# Designing a nanobody against a muconolactone isomerase domain protein

The target is a muconolactone isomerase domain-containing protein from Chloroflexota.

Target sequence: MRMMLVIQFDPQHLEAMSALIPKEQEHIRELMSKGIVEAIYVSADRTVVWLIMKGESKEQLEQELSAFPLYPYMKTQFIPLV

Starting nanobody, numbered sequentially along the chain: QVQLQESGGGLVQAGGSLRLSCAASGRTSSIDAMGWFRQAPGKEREFVATVSRDGILTVYADFVKGRFTLSRDNAKNMVYLQMNSLKPEDTAVYYCGAGDFLLDFIFGGDADYWGQGTQVTVSS

A model of the two together, with the target as the first chain:
């Protein structure tokens, strides 16, 4: 199944988030090489991020989301895709 | 310590194509991220696309909608932006950026290094 993950961040936390950027980047690179994340898009003002995710279930994809280093700073919504 | 030089801008009709190039020189060994931003008159600079050294992380702005393709040639320290199906709203100065981490381009950081920019003008 494929889902779009919509992510928003509170800009007040950007400094705290910056310390986690290297680990976040390593994690998402791994998911892309596994085909779990197929594509990443960002809004022009960089306030919204979209991930195209592929997995067996929504529950699996929620587990993958919870493992992102930046997960505590994310506001998230899954939207089903075909 | 790192210099970026853009090329390939110009005037093109709507629906047309351009290919932008960015050459990096200097101390490039720490540069993981290279990418493009753009700035139209009276507007803030916008993210366009970025790619990691290994090419695995590629991120596009939502307005690209498949029209632009970013590629990277590490042997030449070049990044290329193929822009197809151009629209008048794509008119801007396009800036090459480079930095240590790709996600810094996304999460409110800026590139550590910037080029001088290349003008893209799309007429209707």
């Amino acid at each position: 199944m494929r889902m779009m993950l919509v992510i928003q961040f509170d800009p007040q936390h950007l400094e705290a988030m910056s310390a986690l950027i290297p680990k976040e980047q390593e994690h998402i690179r791994e998911l892309m090489s596994k085909g779990i994340v197929e594509a990443i898009y960002v809004s022009a003002d960089r306030t919204v991020v979209w991930l195209i995710m592929k997995g067996e279930s929504k529950e699996q994809l929620e587990q993958e989301l919870s493992a992102f280093p930046l997960y505590p700073y994310m506001k998230t919504q899954f939207i089903p895709l075909v | 310590q790192v210099q970026l030089q853009e090329s390939g801008g110009g005037l093109v009709q709507a629906g047309g194509s351009l290919r932008l190039s960015c050459a990096a020189s200097g101390r490039t060994s720490s540069i993981d991220a290279m990418g493009w931003f753009r700035q139209a008159p009276g507007k803030e600079r916008e993210f366009v696309a970025t790619v990691s050294r290994d090419g695995i992380l590629t991120v596009y702005a939502d307005f690209v909608k498949g029209r632009f393709t970013l590629s990277r040639d590490n042997a030449k320290n070049m990044v290329y932006l193929q822009m197809n199906s151009l629209k008048p709203e794509d008119t801007a100065v396009y800036y090459c950026g480079a930095g240590d981490f790709l996600l810094d381009f996304i999460f409110g950081g800026d590139a550590d290094y910037w080029g001088q920019g290349t003008q893209v003008t799309v007429s209707s």

All structures and binding outcomes here are computed predictions, not measurements.

## Candidate 1: Ile56Val/Phe107Lys

Problem: Does predicted binding get worse or better with Ile56Val/Phe107Lys in the nanobody?

Solution: Much worse, most likely; no reliable complex emerges. In the starting design, CDR2's Ile56 rests against target Arg29, and CDR3's Phe107 sits among target Phe9, Met17, Ile21 and Leu70. Putting charged lysine in that greasy pocket is a plausible cause, though the shorter valine may contribute.

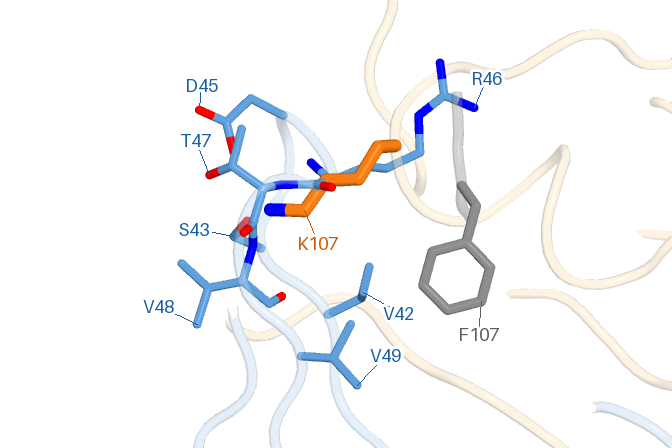
Phe107Lys overlaid on the earlier pose near target Val42, Arg46 and Val49, with the old side chain gray, the new one orange and target residues blue. Only one of the repeated predictions is pictured each time, with dashes for its possible hydrogen bonds; the text counts only contacts that most of the models share.

## Candidate 2: Leu57Ala/Asp104Phe

Problem: Would the Leu57Ala/Asp104Phe variant be expected to lose grip on the target?

Solution: Yes, its predicted grip loosens sharply, and its placement becomes uncertain. Leu57 in CDR2 lies along a target helix, against Gln25, Ile28, Arg29 and Met32, a surface alanine is probably too short to cover. CDR3's Asp104 only grazes target Ile21 and Arg46, and the effect of a ring there cannot be separated out.

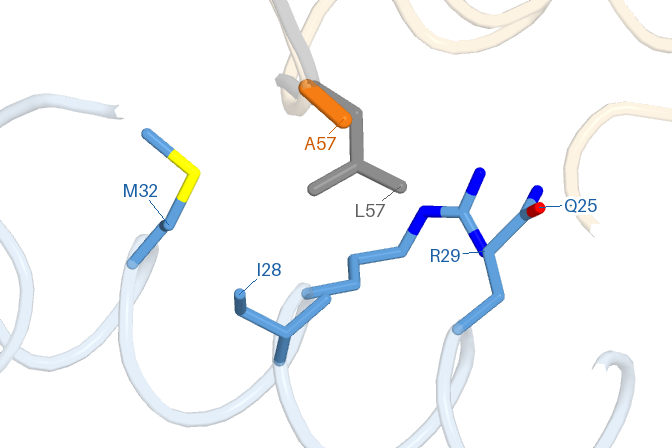
Leu57Ala overlaid on the earlier pose, with target Gln25, Ile28, Arg29 and Met32.

## Candidate 3: Asp54Tyr/Phe101Arg

Problem: The budget covers only variants predicted to improve binding. Does Asp54Tyr/Phe101Arg qualify?

Solution: It doesn't; predicted binding falls steeply, with no dependable docking. Tyrosine cannot keep the salt bridge from CDR2's Asp54 to target Arg29. In CDR3, arginine brings charge to where Phe101 meets the nonpolar target residues Ile21 and Pro22. Either could explain the loss.

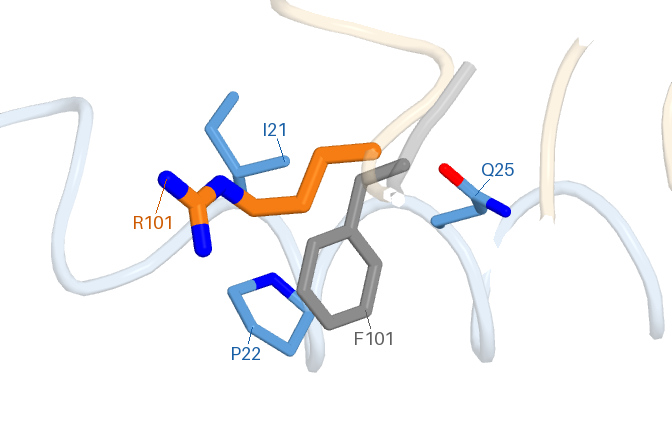
Phe101Arg overlaid on the earlier pose, with target Ile21, Pro22 and Gln25.

## Candidate 4: Asp54Ile/Gly109Ser

Problem: Say whether Asp54Ile/Gly109Ser hurts or helps predicted binding.

Solution: It hurts badly in the prediction, leaving no trustworthy arrangement. Isoleucine removes the charge that pairs with target Arg29. Gly109 in CDR3 hydrogen-bonds to target Arg46 through its backbone, which serine could also do in principle, so the lost salt bridge is the likelier, though unproven, cause.

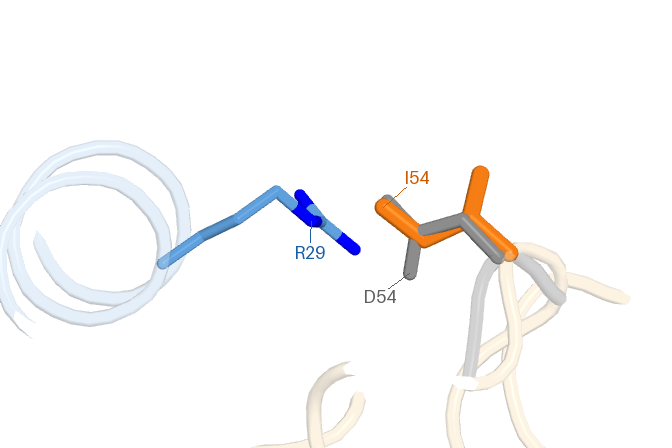
Asp54Ile overlaid on the earlier pose, with target Arg29.

## Candidate 5: Leu57Thr/Phe107Lys

Problem: Summarise the predicted binding consequence of Leu57Thr/Phe107Lys.

Solution: Greatly reduced binding is expected, and the complex is unresolved. Two hydrophobic contacts change together: threonine is smaller and more polar than the leucine beside target Ile28 and Met32, and lysine again replaces the ring in the target's Phe9 pocket. Both may cost nonpolar contact.

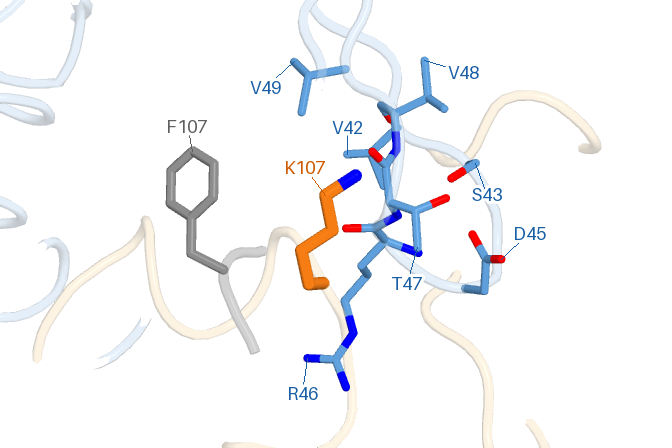
Phe107Lys overlaid on the earlier pose, with target Val42, Arg46 and Val49.

## Candidate 6: Phe107Ala/Asp110Trp

Problem: Is binding predicted to get worse or better with Phe107Ala/Asp110Trp?

Solution: Far worse, most likely, with no convincing fit. Alanine would leave the pocket between target Phe9, Met17, Ile21 and Leu70 largely empty, which suggests that size matters there as well as charge. However, bulky tryptophan also replaces CDR3's Asp110, which only brushes target Arg46, and may share the blame.

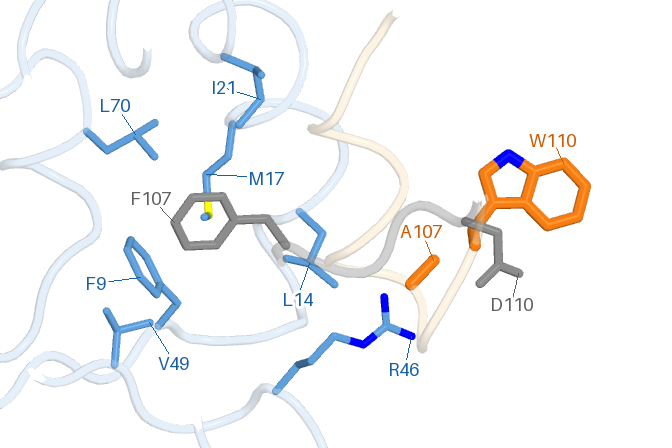
Phe107Ala/Asp110Trp overlaid on the earlier pose, with target Phe9, Met17, Ile21, Arg46 and Leu70.

## Candidate 7: Asp32Trp/Leu57Phe

Problem: If Asp32Trp/Leu57Phe were made, would it be expected to lose grip?

Solution: Yes, its modelled grip loosens greatly, and no clear binding mode remains. CDR1's Asp32 hydrogen-bonds to target Gln25 and forms a salt bridge with target Arg29. Tryptophan gives up the carboxylate behind both, while phenylalanine at binder position 57 may crowd the same helix.

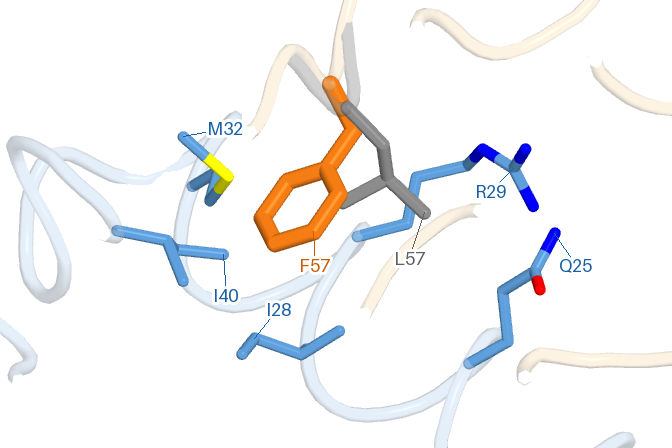
Leu57Phe overlaid on the earlier pose, with target Gln25, Ile28, Arg29, Met32 and Ile40.

## Candidate 8: Leu102Tyr/Ile106Tyr

Problem: Only predicted improvements get funded. Does Leu102Tyr/Ile106Tyr qualify?

Solution: It doesn't; predicted binding goes down. In CDR3, Tyr106 trades isoleucine's contact with target Val42 for Phe9, Val49, Leu70 and a hydrogen bond to Glu24. Tyr102 touches target Pro22 and Gln25 but lacks leucine's backbone hydrogen bond to Gln25. Binder Asp32 also loses its bond to Gln25, and binder Leu57 leaves target Ile28. The new contacts apparently fail to repay these losses.

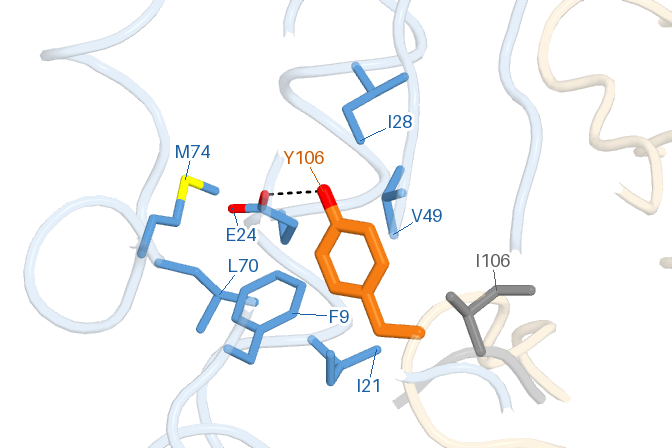
Ile106Tyr with target Phe9, Glu24, Val49 and Leu70.

## Candidate 9: Val59Thr

Problem: Does Val59Thr hurt or help binding in the prediction?

Solution: It hurts severely, and the modelled nanobody finds no secure position. Val59 in CDR2 lies against Ile40 and Val42 on a target strand. Threonine has nearly the same shape but swaps a methyl for a hydroxyl, so this lone replacement suggests that the spot needs a nonpolar side chain.

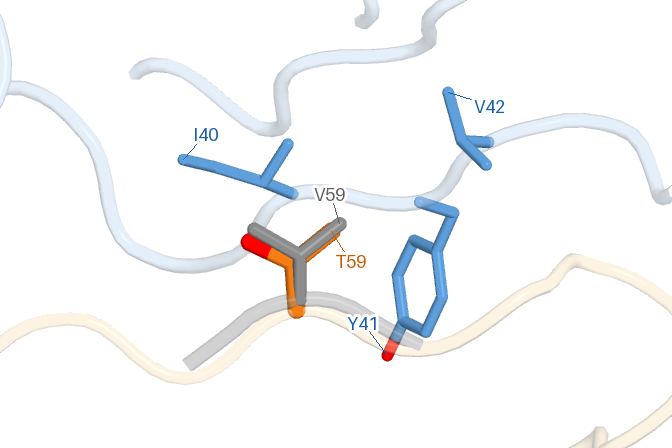
Val59Thr overlaid on the earlier pose, with target Ile40, Tyr41 and Val42.

## Candidate 10: Asp54Val/Leu102Val

Problem: Summarise what Asp54Val/Leu102Val is expected to do to binding.

Solution: Predicted binding is much reduced, without a credible complex. The salt bridge to target Arg29 is again removed, and valine's branching near the backbone might disturb the bond from binder residue 102 to target Gln25. Each loss of Asp54 has fared badly, though always alongside another replacement.

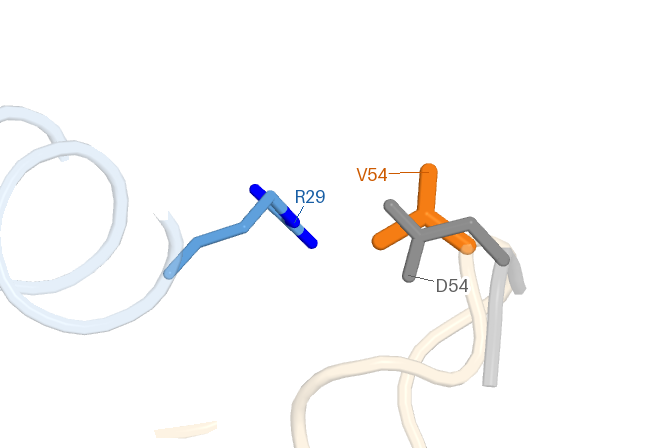
Asp54Val overlaid on the earlier pose, with target Arg29.

## Candidate 11: Leu57Ile

Problem: Does Leu57Ile make predicted binding worse or better?

Solution: Better, most likely, and it displaces the starting nanobody as the best design so far. Isoleucine keeps leucine's contacts with target Ile28, Arg29 and Met32 and gives up Gln25. Its shape may suit the helix better at the same size and hydrophobicity, but the contacts alone do not explain the gain.

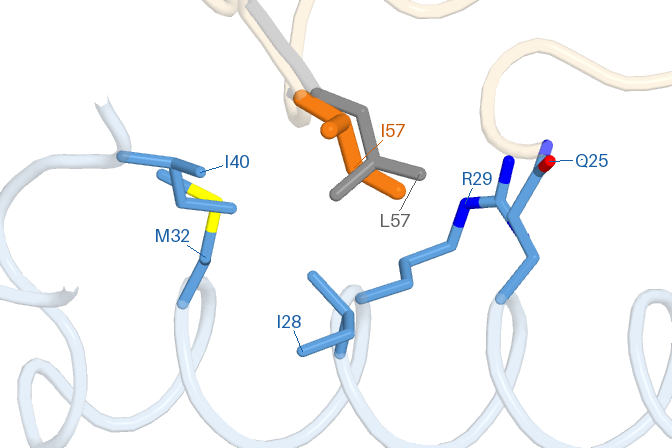
Leu57Ile with target Gln25, Ile28, Arg29 and Met32.

## Candidate 12: Val59Ile/Phe101Leu

Problem: Would adding Val59Ile/Phe101Leu be expected to loosen the grip?

Solution: No, the predicted grip tightens, and both replacements join Ile57 in the best design so far. Ile59 touches only target Ile40, where valine by now also reaches Tyr41 and Val42. Leu101 keeps target Pro22 and Gln25 but drops Ile21.

Elsewhere, binder Ile56 gains target Met32, Asp62 gains Ser43 and Leu102 settles against Gln25, while framework Glu46 and Phe47 lose their links to target Ala44. The interface may be reseating slightly, and neither replacement can be credited alone.

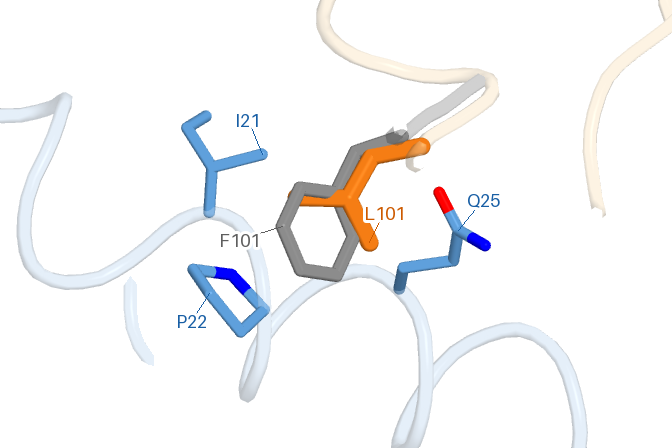
Phe101Leu with target Ile21, Pro22 and Gln25.

## Candidate 13: Gly108Ser/Gly109Asn

Problem: With a budget only for predicted gains, does Gly108Ser/Gly109Asn qualify?

Solution: It qualifies; predicted binding goes up, and both CDR3 replacements enter the best design so far. Gly108 has no steady contact, whereas serine lightly touches target Arg46. Asn109 leans on that arginine in place of glycine's backbone hydrogen bond, and another backbone bond to it shifts from binder Phe105 to Ile106. Replacing flexible glycines may steady the loop, though the two effects are not separated.

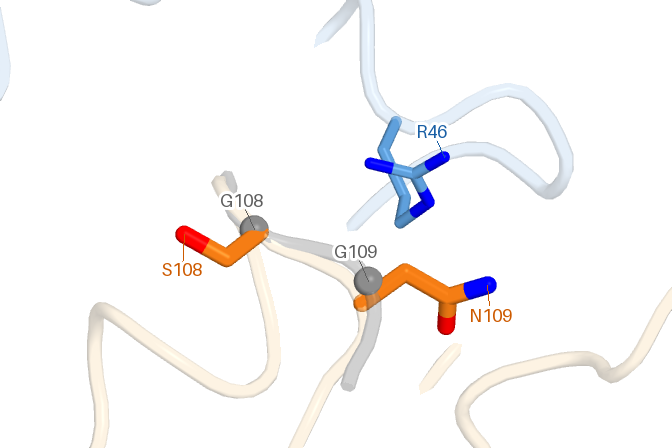
Gly108Ser/Gly109Asn with target Arg46.

## Candidate 14: Ile57Thr

Problem: Say whether Ile57Thr is predicted to hurt or help binding.

Solution: It hurts predicted binding, so Ile57 stays. Threonine keeps target Met32 but loses Ile28 and Arg29, and binder Asp32 loses its salt bridge to Arg29. Both side chains branch near the backbone, so branching alone seems insufficient; isoleucine's length and nonpolar surface probably matter.

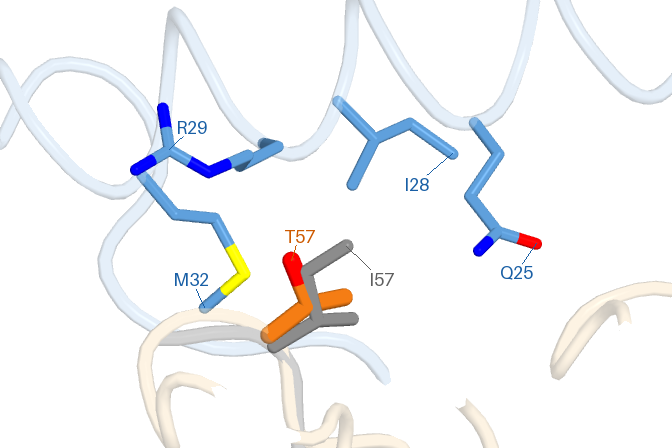
Ile57Thr with target Gln25, Ile28, Arg29 and Met32.

## Candidate 15: Leu102Phe

Problem: Summarise the expected effect of Leu102Phe on binding.

Solution: Sharply reduced binding is predicted. Phenylalanine retains leucine's backbone bond and contact with target Gln25, and even reaches target Ile28. Yet binder Asp32 loses its hydrogen bond to Gln25, as in the candidate carrying Tyr102. A ring here may disturb that polar pairing.

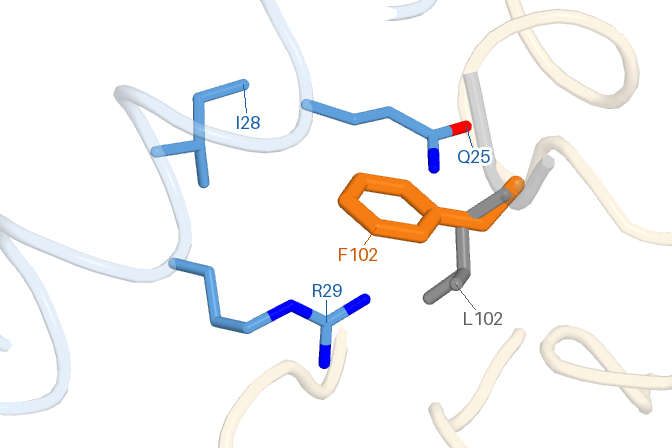
Leu102Phe with target Gln25, Ile28 and Arg29.

## Candidate 16: Asp32Gly/Leu102Val

Problem: With Asp32Gly/Leu102Val, does predicted binding get worse or better?

Solution: Much worse, most likely, with no believable docking. Glycine has no side chain to engage target Gln25 and Arg29, and valine shortens the leucine that rests on Gln25. Both replacements plausibly weaken the hold on the same helix.

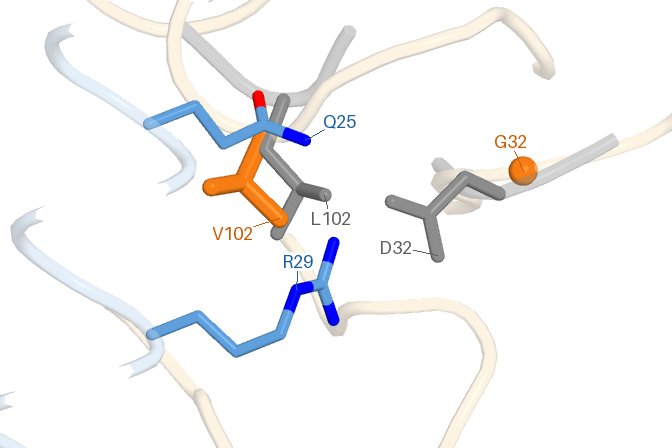
Asp32Gly/Leu102Val overlaid on the earlier pose, with target Gln25 and Arg29.

## Candidate 17: Ile59Val/Leu102Tyr

Problem: Would an Ile59Val/Leu102Tyr variant lose grip in the prediction?

Solution: Yes, its expected grip loosens greatly. Val59 still touches target Ile40, and Tyr102 keeps both the backbone bond and the contact with target Gln25. However, binder Ile56 leaves target Arg29, and the bond from binder Asp32 to Gln25 disappears. That bond is lost with every ring tried at position 102, which implicates tyrosine without clearing valine.

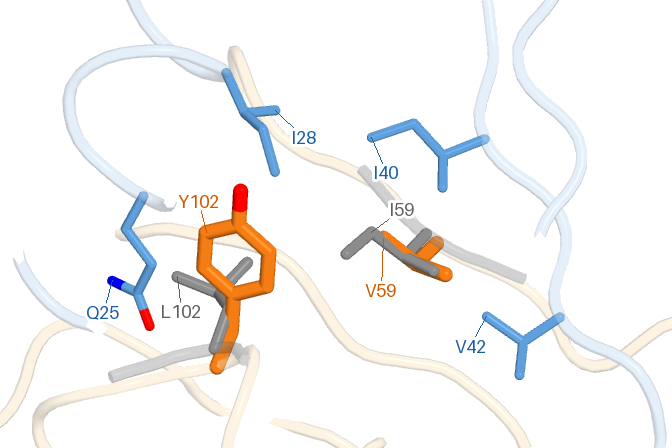
Ile59Val/Leu102Tyr with target Gln25, Ile28, Ile40 and Val42.

## Candidate 18: Asp32Gly

Problem: If the budget allows only predicted improvements, does Asp32Gly qualify?

Solution: It doesn't; predicted binding drops drastically, and the complex cannot be placed reliably. This replacement alone removes the carboxylate that engages target Gln25 and Arg29, and may also loosen CDR1. It is enough to account for the result of Asp32Gly/Leu102Val, leaving the effect of Val102 unknown.

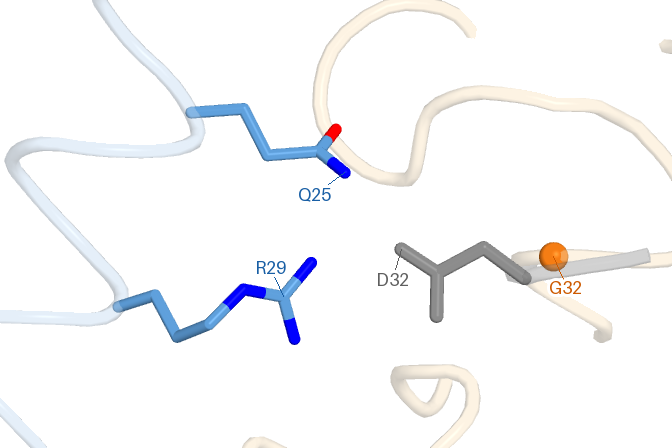
Asp32Gly overlaid on the earlier pose, with target Gln25 and Arg29.

## What this target wants from a binder

The best design overall is candidate 13, carrying Leu57Ile/Val59Ile/Phe101Leu/Gly108Ser/Gly109Asn. Its modelled interface is confident, and its predicted binding is far better than the starting nanobody's.

Final sequence: QVQLQESGGGLVQAGGSLRLSCAASGRTSSIDAMGWFRQAPGKEREFVATVSRDGIITIYADFVKGRFTLSRDNAKNMVYLQMNSLKPEDTAVYYCGAGDLLLDFIFSNDADYWGQGTQVTVSS

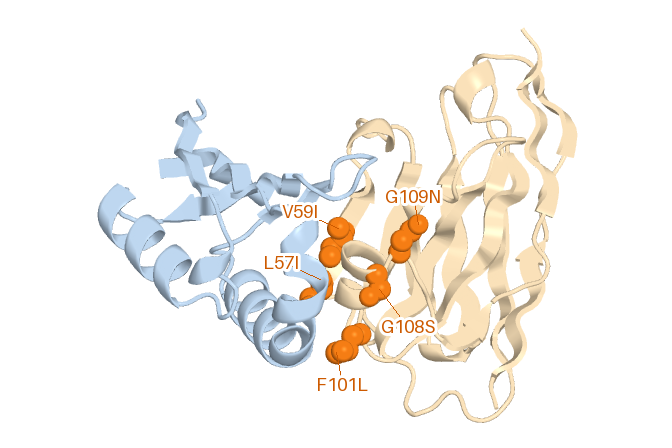
The whole final complex, with the target pale blue, the binder pale orange and side chains that differ from the start as orange spheres.

Along the target helix, the predictions favor acidic and aliphatic side chains. Binder Asp32 engages target Gln25 and Arg29, and Asp54 also pairs with Arg29, although it was never replaced alone. Beside them, binder Ile57 covers target Ile28 and Met32, while leucines at 101, 102 and 103 surround Gln25.

On the target strand, they favor a nonpolar residue at binder position 59, with framework Tyr60 and Asp62, both left unchanged throughout, supplying backbone hydrogen bonds. In CDR3, they favor keeping Phe107 in the pocket of target Phe9, Leu14, Met17, Ile21 and Leu70, though that evidence comes from paired replacements. Serine and asparagine together at binder positions 108 and 109 suit target Arg46.

The predictions argue against removing either aspartate that pairs with target Arg29, placing threonine at binder position 57 or 59, shrinking or charging position 107, and putting a ring at 102. Extra contacts do not appear to pay when they come at the cost of hydrogen bonds to target Gln25.